Designing a minibinder for a bacterial FAS1-like dehydratase domain

The target is a bacterial FAS1-like dehydratase domain-containing protein.

Target sequence: MPETNADIPQQVLDLIGKHQYEEETEFEIEMGYVYNTLAAVQNANPLYWDKSFAEQVVGAQIAPPTMLSVWFRPHYWSPGFEGERTALQSHFDMKRIMELPEAIIGGNESIFGVPVKMGDKLRTYQVLTSVSEVKKTRVGTGRFWVIEVHCFNQHDEHVGTDIYNCFGYRRPAQ

Starting binder: MKLSERVLVRVRPNEAEIEIDSSGLSPAERQEIVDKLYLKLLKKGIRLIRIRFRVRDDDDAELLQ

Backbone model:
């Protein structure tokens, strides 16, 4: 198999496809967090605000699918915390391992599966799915990598996947 | 709200695949489009709804950091 730009560390190649940073929600999903999110963007959809309507249409009270990226946002502080928390640790690992200090997280895709229902417990993990060959761009030289964040409910049903297209790079020497 | 021509839909039994051109949309505008489509498809009994936002690093987004 030909190596693209030969310098991808074996550590990175070994990560491709591996499930990393598995975690679960501490609490069952509740409407309080949903309502705060809906209010922040003034989403008036009765699917979320009217329990009877939601039960009639879907059979359950549900969260918006666009909250997929929200359920596992780390607390910025907690008792005994002495480090830095990040929502996409796999990306920051890649920056460190590849020694690419600058980064852009470009366009993303979301795949929504079964709805999140009130009472659900969710679990998530991150997957590095690809790393590109070296690319030269106007902002610098670096590599693209793709990270997927998968989410499942307590019944192992797929809730959704966020797909991040990332560019890690180094600015030209100036 | 922008024009609905930003949306491509492919429907299969029990599944729909949607692409949304989200260029220039606010977070609220994106949610509104998604929620309207989601409601319509759920009412038809479609429960697996895959949504892709078609967002490039956009013409100028490569410079945002």
């Amino acid at each position: 198999m030909p190596e693209t730009n030969a310098d991808i560390p074996q550590q990175v190649l070994d990560l491709i496809g591996k499930h990393q940073y598995e975690e679960e929600t501490e609490f069952e999903i509740e409407m309080g967090y949903v309502y705060n999110t809906l209010a922040a963007v003034q989403n008036a959809n009765p699917l979320y605000w009217d329990k009877s309507f939601a039960e009639q249409v879907v059979g359950a009270q549900i969260a918006p699918p666009t909250m997929l990226s929200v359920w596992f946002r780390p607390h910025y502080w907690s008792p005994g915390f002495e480090g830095e928390r990040t929502a996409l640790q796999s990306h920051f690992d890649m920056k460190r391992i590849m020694e690419l200090p600058e980064a852009i997280i470009g366009g993303n895709e979301s795949i929504f599966g079964v709805p999140v229902k009130m009472g659900d417990k969710l679990r998530t993990y991150q997957v590095l799915t690809s790393v590109s060959e070296v690319k030269k761009t106007r902002v610098g030289t670096g590599r693209f990598w793709v990270i997927e964040v998968h989410c499942f409910n307590q019944h192992d049903e797929h809730v959704g996947t966020d797909i991040y297209n990332c560019f890690g790079y180094r600015r030209p020497a100036q | 709200m922008k024009l609905s021509e930003r949306v491509l839909v492919r429907v299969r039994p029990n599944e729909a695949e949607i692409e949304i051109d989200s260029s220039g949309l606010s977070p609220a505008e994106r949610q509104e489009i998604v929620d309207k489509l989601y409601l319509k498809l759920l009412k038809k009994g479609i429960r697996l709804i895959r949504i892709r936002f078609r967002v490039r690093d956009d013409d100028d987004a490569e410079l945002l950091q």

All structures and binding outcomes here are computer predictions, not measurements.

Q: What do the replacements R52Y, E62W and Q65V do to the starting binder, our first template?

A: Predicted affinity is lower, and no reliable pose emerges. Strand residue R52 loses the charge that pairs it with target E109, while the two loop positions originally only graze target I104. Their separate effects are unknown.

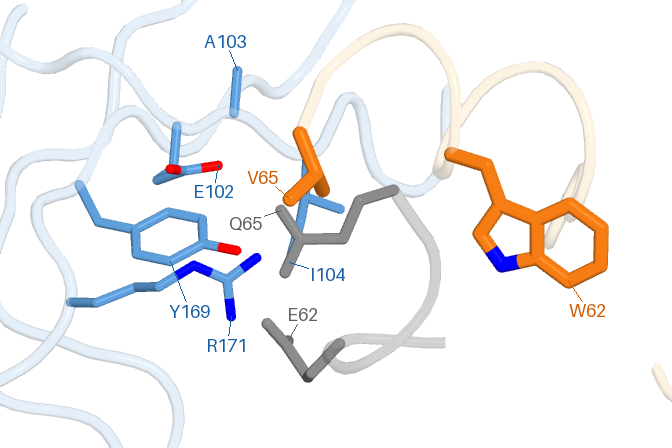
Q65V and E62W laid onto the earlier pose near target I104 and Y169, with old side chains gray, new ones orange and target residues blue. Only one of the repeated predictions is pictured each time, with dashes for its possible hydrogen bonds; a bond that most other predictions lack is treated as absent in the text.

Q: How about V55T, in a binder loop?

A: Computed binding is about the same, so the template stays. Neither valine nor the similarly sized threonine keeps steady contact with the target.

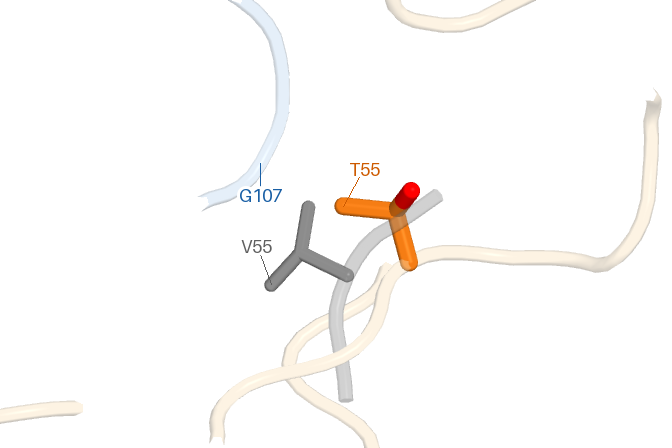
V55T near target G107.

Q: What follows from D35F, in the binder's first helix?

A: This design is expected to be a weaker binder. Aspartate hydrogen-bonds to target N43 and Y48; with phenylalanine, the pose is uncertain. A bulky ring without polar groups probably suits this site poorly.

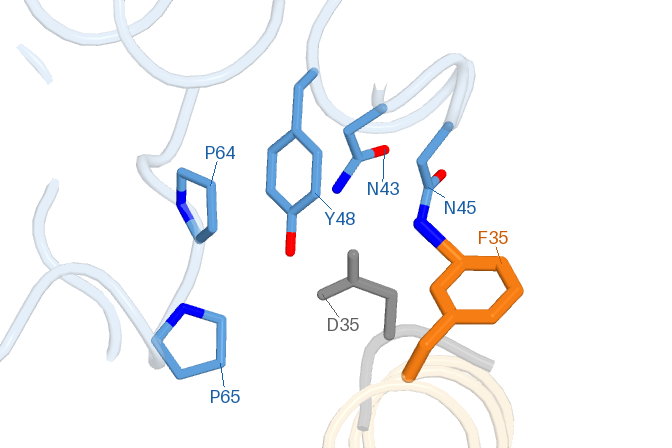
D35F with target N43, N45 and Y48.

Q: And R47K, L48R and A61M together?

A: The modelled interaction gets stronger, and this becomes the template. On the binder's third strand, L48 only brushes target F112, whereas arginine reaches a hydrogen bond with target H158. Methionine gives loop position 61 nonpolar contacts that alanine lacks, with target I104 and F144, and neighboring loop residues engage too. K47 stays peripheral. Both the new bond and the loop packing plausibly help.

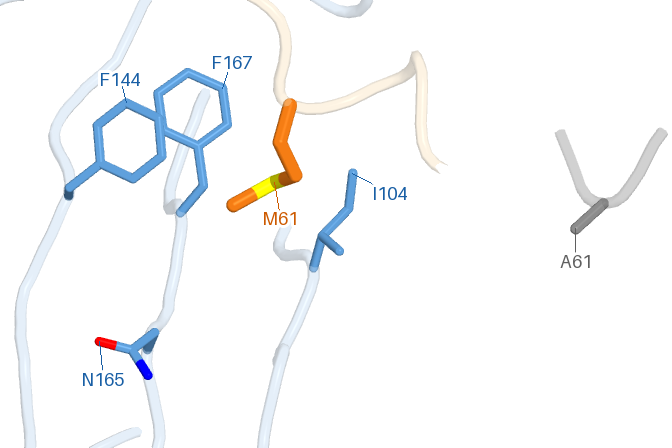
A61M near target I104 and F144, with the old binder laid onto the new pose.

Q: Where do A28R, R48F and L63F take us?

A: Computed binding goes down sharply, leaving no dependable pose. Phenylalanine cannot reproduce R48's bond to target H158. The design also enlarges A28 beside target V41 and alters L63, which rests on target K135, so the cause is unresolved.

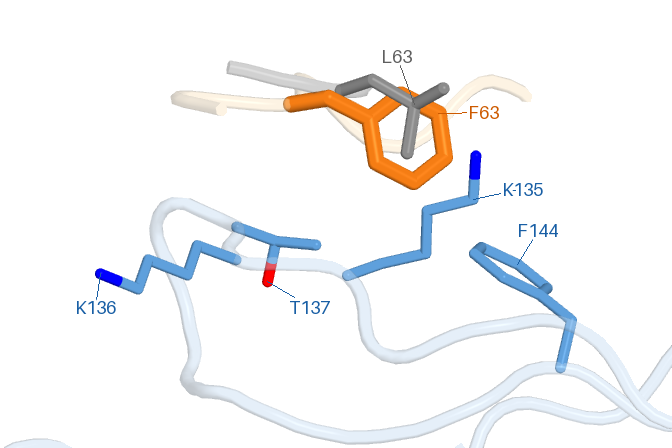
L63F near target K135 and F144.

Q: What comes of Y38W, D59E and L64E?

A: The predicted effect is negative. On the helix, tryptophan keeps tyrosine's contact with target P65 but trades target F112 for I62 and P115. In the loop, E64 loses leucine's packing and backbone bond at target K136, and position 59 gives up a faint contact. Looser anchoring in either region could be responsible.

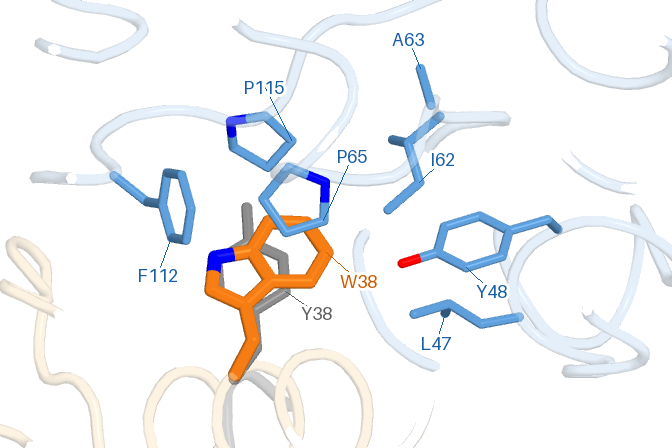
Y38W among target I62, P65, F112 and P115.

Q: How does the template take E19D, A28E and R48I?

A: Predicted affinity is lower. Position 19 stays out of contact and E28 leans on target V41, but isoleucine cannot hydrogen-bond to target H158. Binder D60 and M61 also lose their packing, suggesting that the gains from the earlier design are undone.

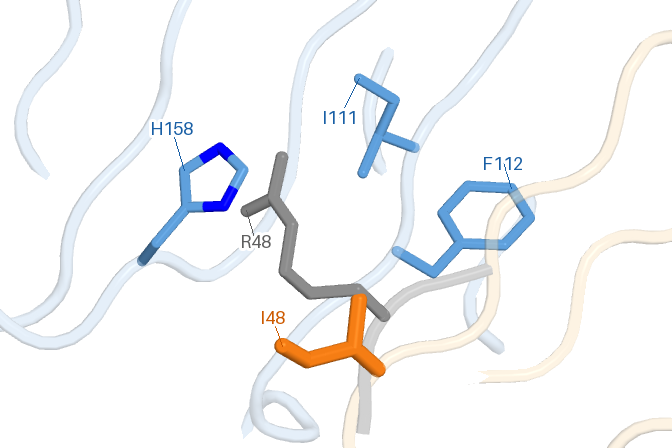
R48I with target I111, F112 and H158.

Q: What happens with K43L, I49W and R50T?

A: The modelled interaction gets weaker, although L43 sits closer against target V57. Tryptophan loses I49's backbone bond and packing with target F112. Threonine keeps R50's contact with target I111 but not its salt bridge to E109. These strand losses probably outweigh the helix contact.

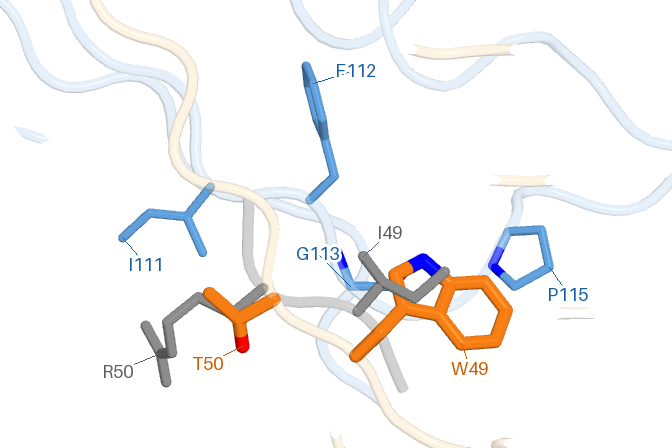
I49W and R50T near target I111 and F112, with the old binder laid onto the new pose.

Q: Suppose we combine Q31L, R48I and M61A?

A: A weaker binder is expected. Leucine still touches target T66 but lacks glutamine's hydrogen bond to it. The bond to target H158 disappears, as does methionine's packing on target I104 and F144, and the pose shifts. No single loss can be blamed.

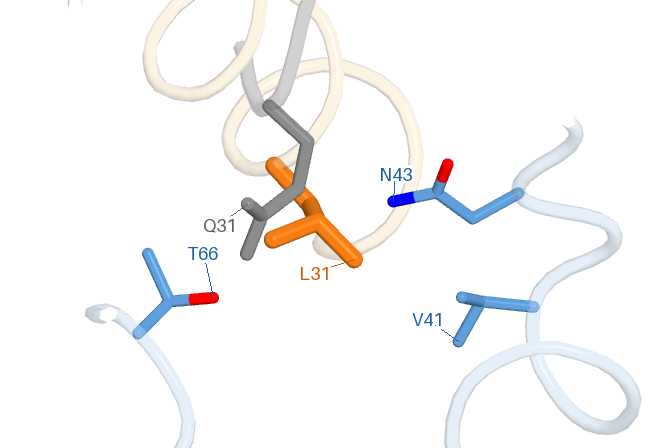
Q31L with target V41, N43 and T66.

Q: What about Y38E, R52K and L64N?

A: Predicted affinity is much lower, with no trustworthy pose. Lysine retains the charge R52 offers target E109, while asparagine makes a packing loop residue polar. Glutamate replaces a ring lying against target P65 and F112, and a charge on that nonpolar surface is a plausible culprit.

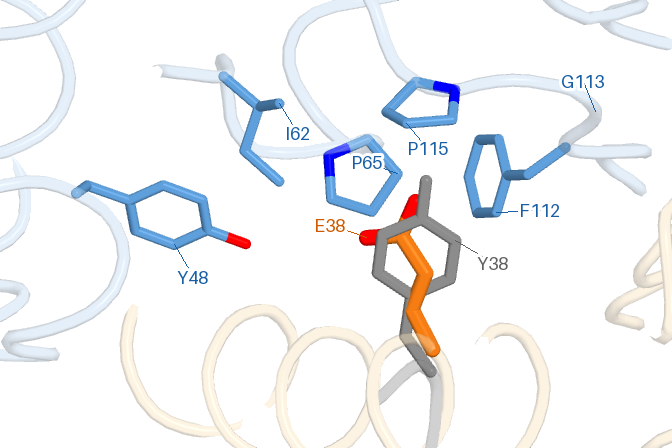
Y38E near target P65 and F112.

Q: What is the effect of D35N, I49V and E62I?

A: Computed binding goes down steeply. Asparagine fails to keep aspartate's hydrogen bonds to target N43 and Y48. Valine holds the backbone bond to target F112 but loses the packing, and the binder loop around I62 sheds contacts. Even conservative replacements may add up to a large cost.

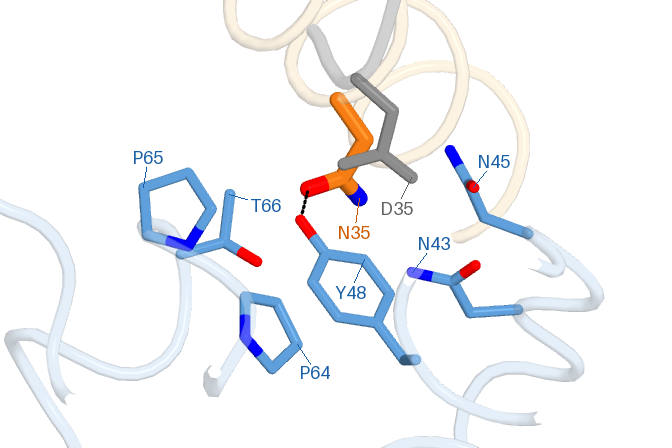
D35N with target N43, N45 and Y48.

Q: And D35S alone?

A: Predicted affinity is higher, making this the template. Serine gives up the bond to target Y48, keeps one to N43 and gains a backbone hydrogen bond involving target N45. Binder Q31 moves from target T66 to V41. A small hydroxyl side chain may let the helix settle better against these asparagines.

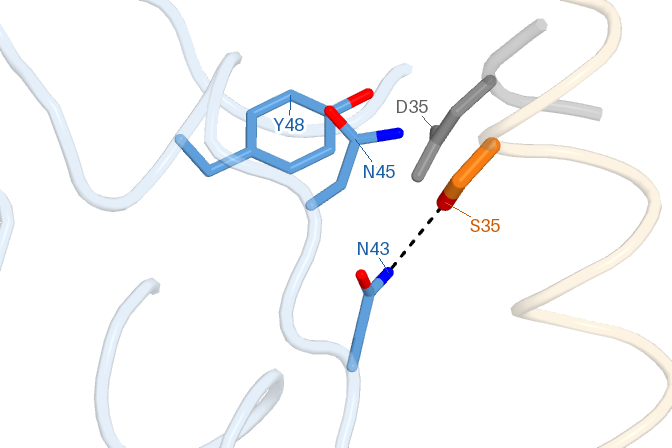
D35S with target N43, N45 and Y48.

Q: How do P27G, L39D and L63F fare?

A: The predicted effect is strongly negative, and the pose cannot be placed with confidence. P27 has no steady contact, and L63 lies on target K135. L39 packs against target L47, F53 and V57, so burying aspartate there is a likely problem, though it is not tested alone.

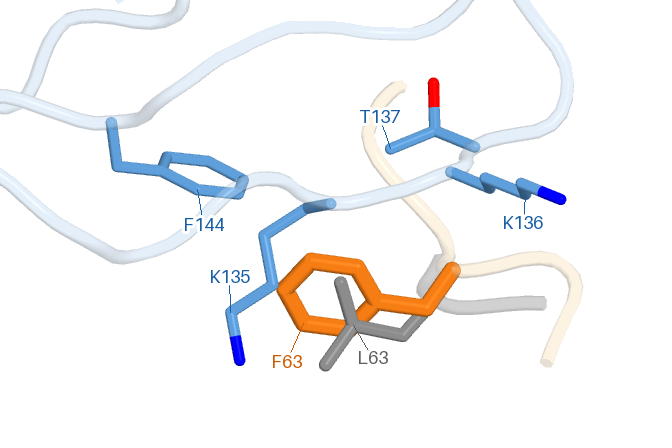
L63F near target K135 and F144.

Q: What do E32R, V55Y and L63F bring?

A: Computed binding goes up, and all three enter the template. Two previously unengaged positions reach the target: R32 hydrogen-bonds to the backbone of target V41 and lies against N43, while Y55 rests on target N108. F63 moves from target K135 to the nonpolar I104. These gains apparently outweigh lost loop contacts with target K136, V139 and F144. The credit cannot be divided, but L63F is evidently tolerable in this company.

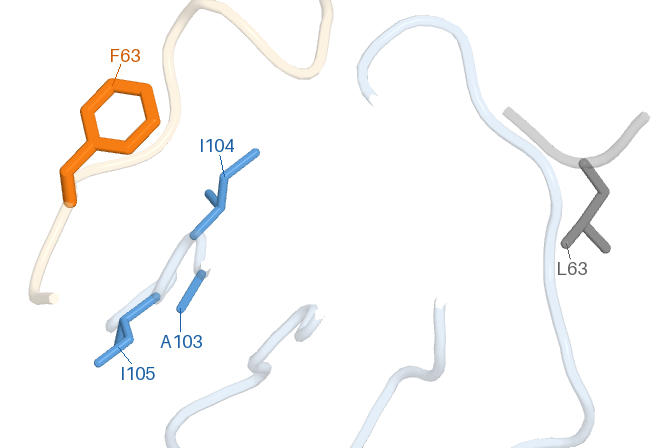
L63F near target I104, with the old binder laid onto the new pose.

Q: What changes with S23N, Q31L and R56E?

A: Predicted affinity is essentially unchanged, and the template stays. Loop positions 23 and 56 remain out of contact. Leucine exchanges glutamine's contacts with target V41 and N43 for packing on T66, while binder D60 gains a salt bridge to target R138. These changes may offset one another.

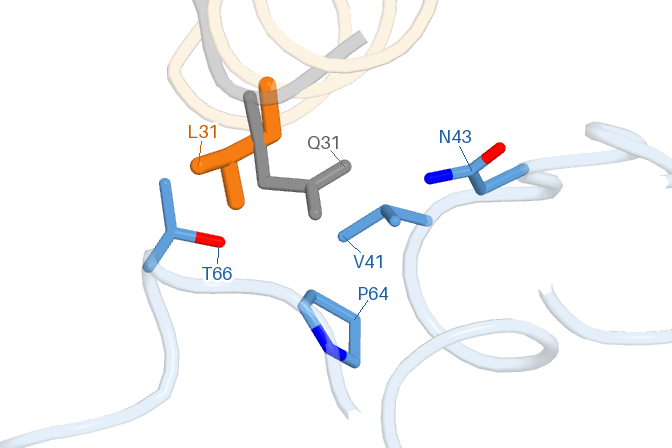
Q31L with target V41, N43 and T66.

Q: What does R52K do by itself?

A: The predicted effect is neutral, so arginine stays. Both long, positive side chains lie against target E109. This suggests that the earlier design containing R52K suffered from its other replacements, although the template has since changed.

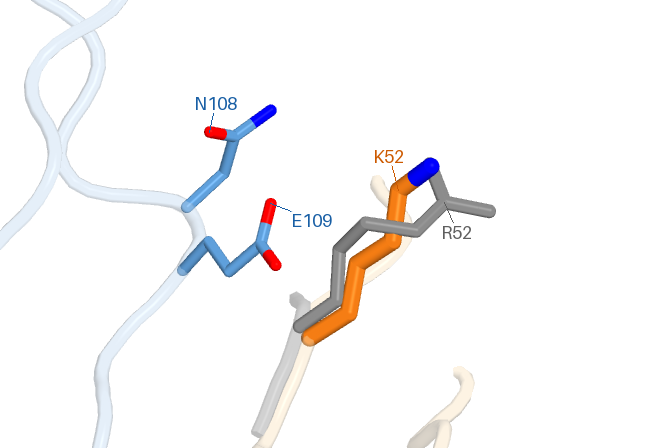
R52K beside target N108 and E109.

Q: What results from D21I, V34K and E62L?

A: The modelled interaction gets much weaker. Position 21 stays out of contact, while L62 finds target T137 and F167. K34 keeps valine's contact with target F112 and adds a hydrogen bond to S110, but the pose shifts and binder A28, Q31 and R32 release target V41. The long, charged lysine may displace the helix, costing more than the new contacts provide.

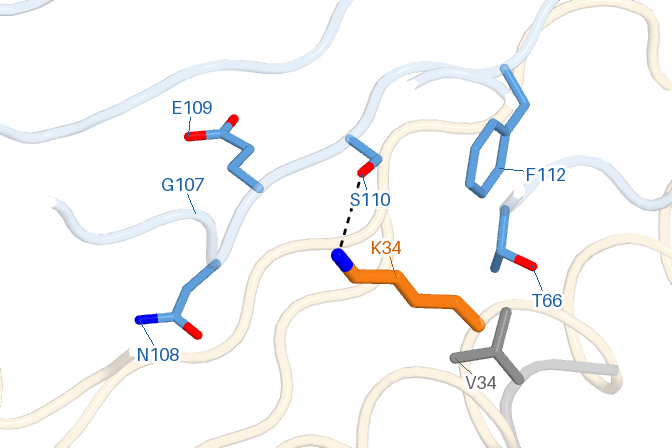
V34K among target T66, S110 and F112.

The best design carries E32R, D35S, R47K, L48R, V55Y, A61M and L63F. It has a confidently modelled interface and is expected to be a far stronger binder than the start.

Final binder: MKLSERVLVRVRPNEAEIEIDSSGLSPAERQRIVSKLYLKLLKKGIKRIRIRFRYRDDDDMEFLQ

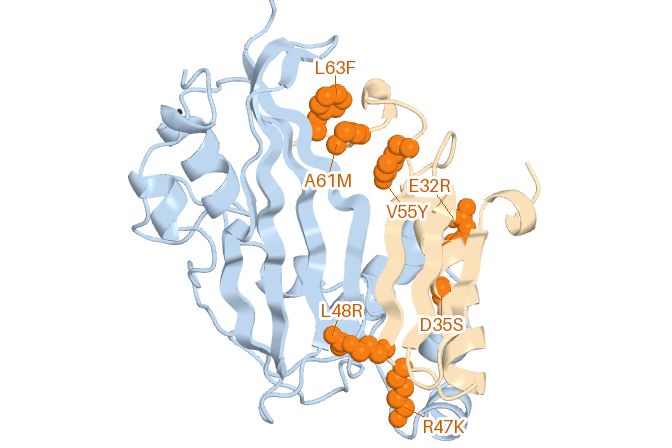
The final complex, with the target pale blue, the binder pale orange and side chains that differ from the start as orange spheres.

So what does this target want? On the binder's helix, the predictions favor a small polar serine at 35, facing target N43 and N45, the only gain traced to a single replacement. Nearby, R32 reaches the backbone of target V41. A compact V34, an aromatic Y38 and leucines at 39 and 42 cover the nonpolar surface of target L47, F53, V58, P65 and F112.

They also favor a binder strand whose residues 49, 51 and 53 pair through the backbone with target F112, S110 and N108. Isoleucine suits 49, arginines at 48 and 50 reach target H158 and E109, and either arginine or lysine serves at 52. In the following loop, Y55 meets target N108, and the nonpolar M61, F63 and L64 cover target I104 and I105.

The predictions argue against a bulky ring at binder position 35. Less certainly, since these replacements come in groups, they discourage charges at 34, 38 or 39, nonpolar residues at 48, and changes that loosen the strand's hold on target F112 and E109.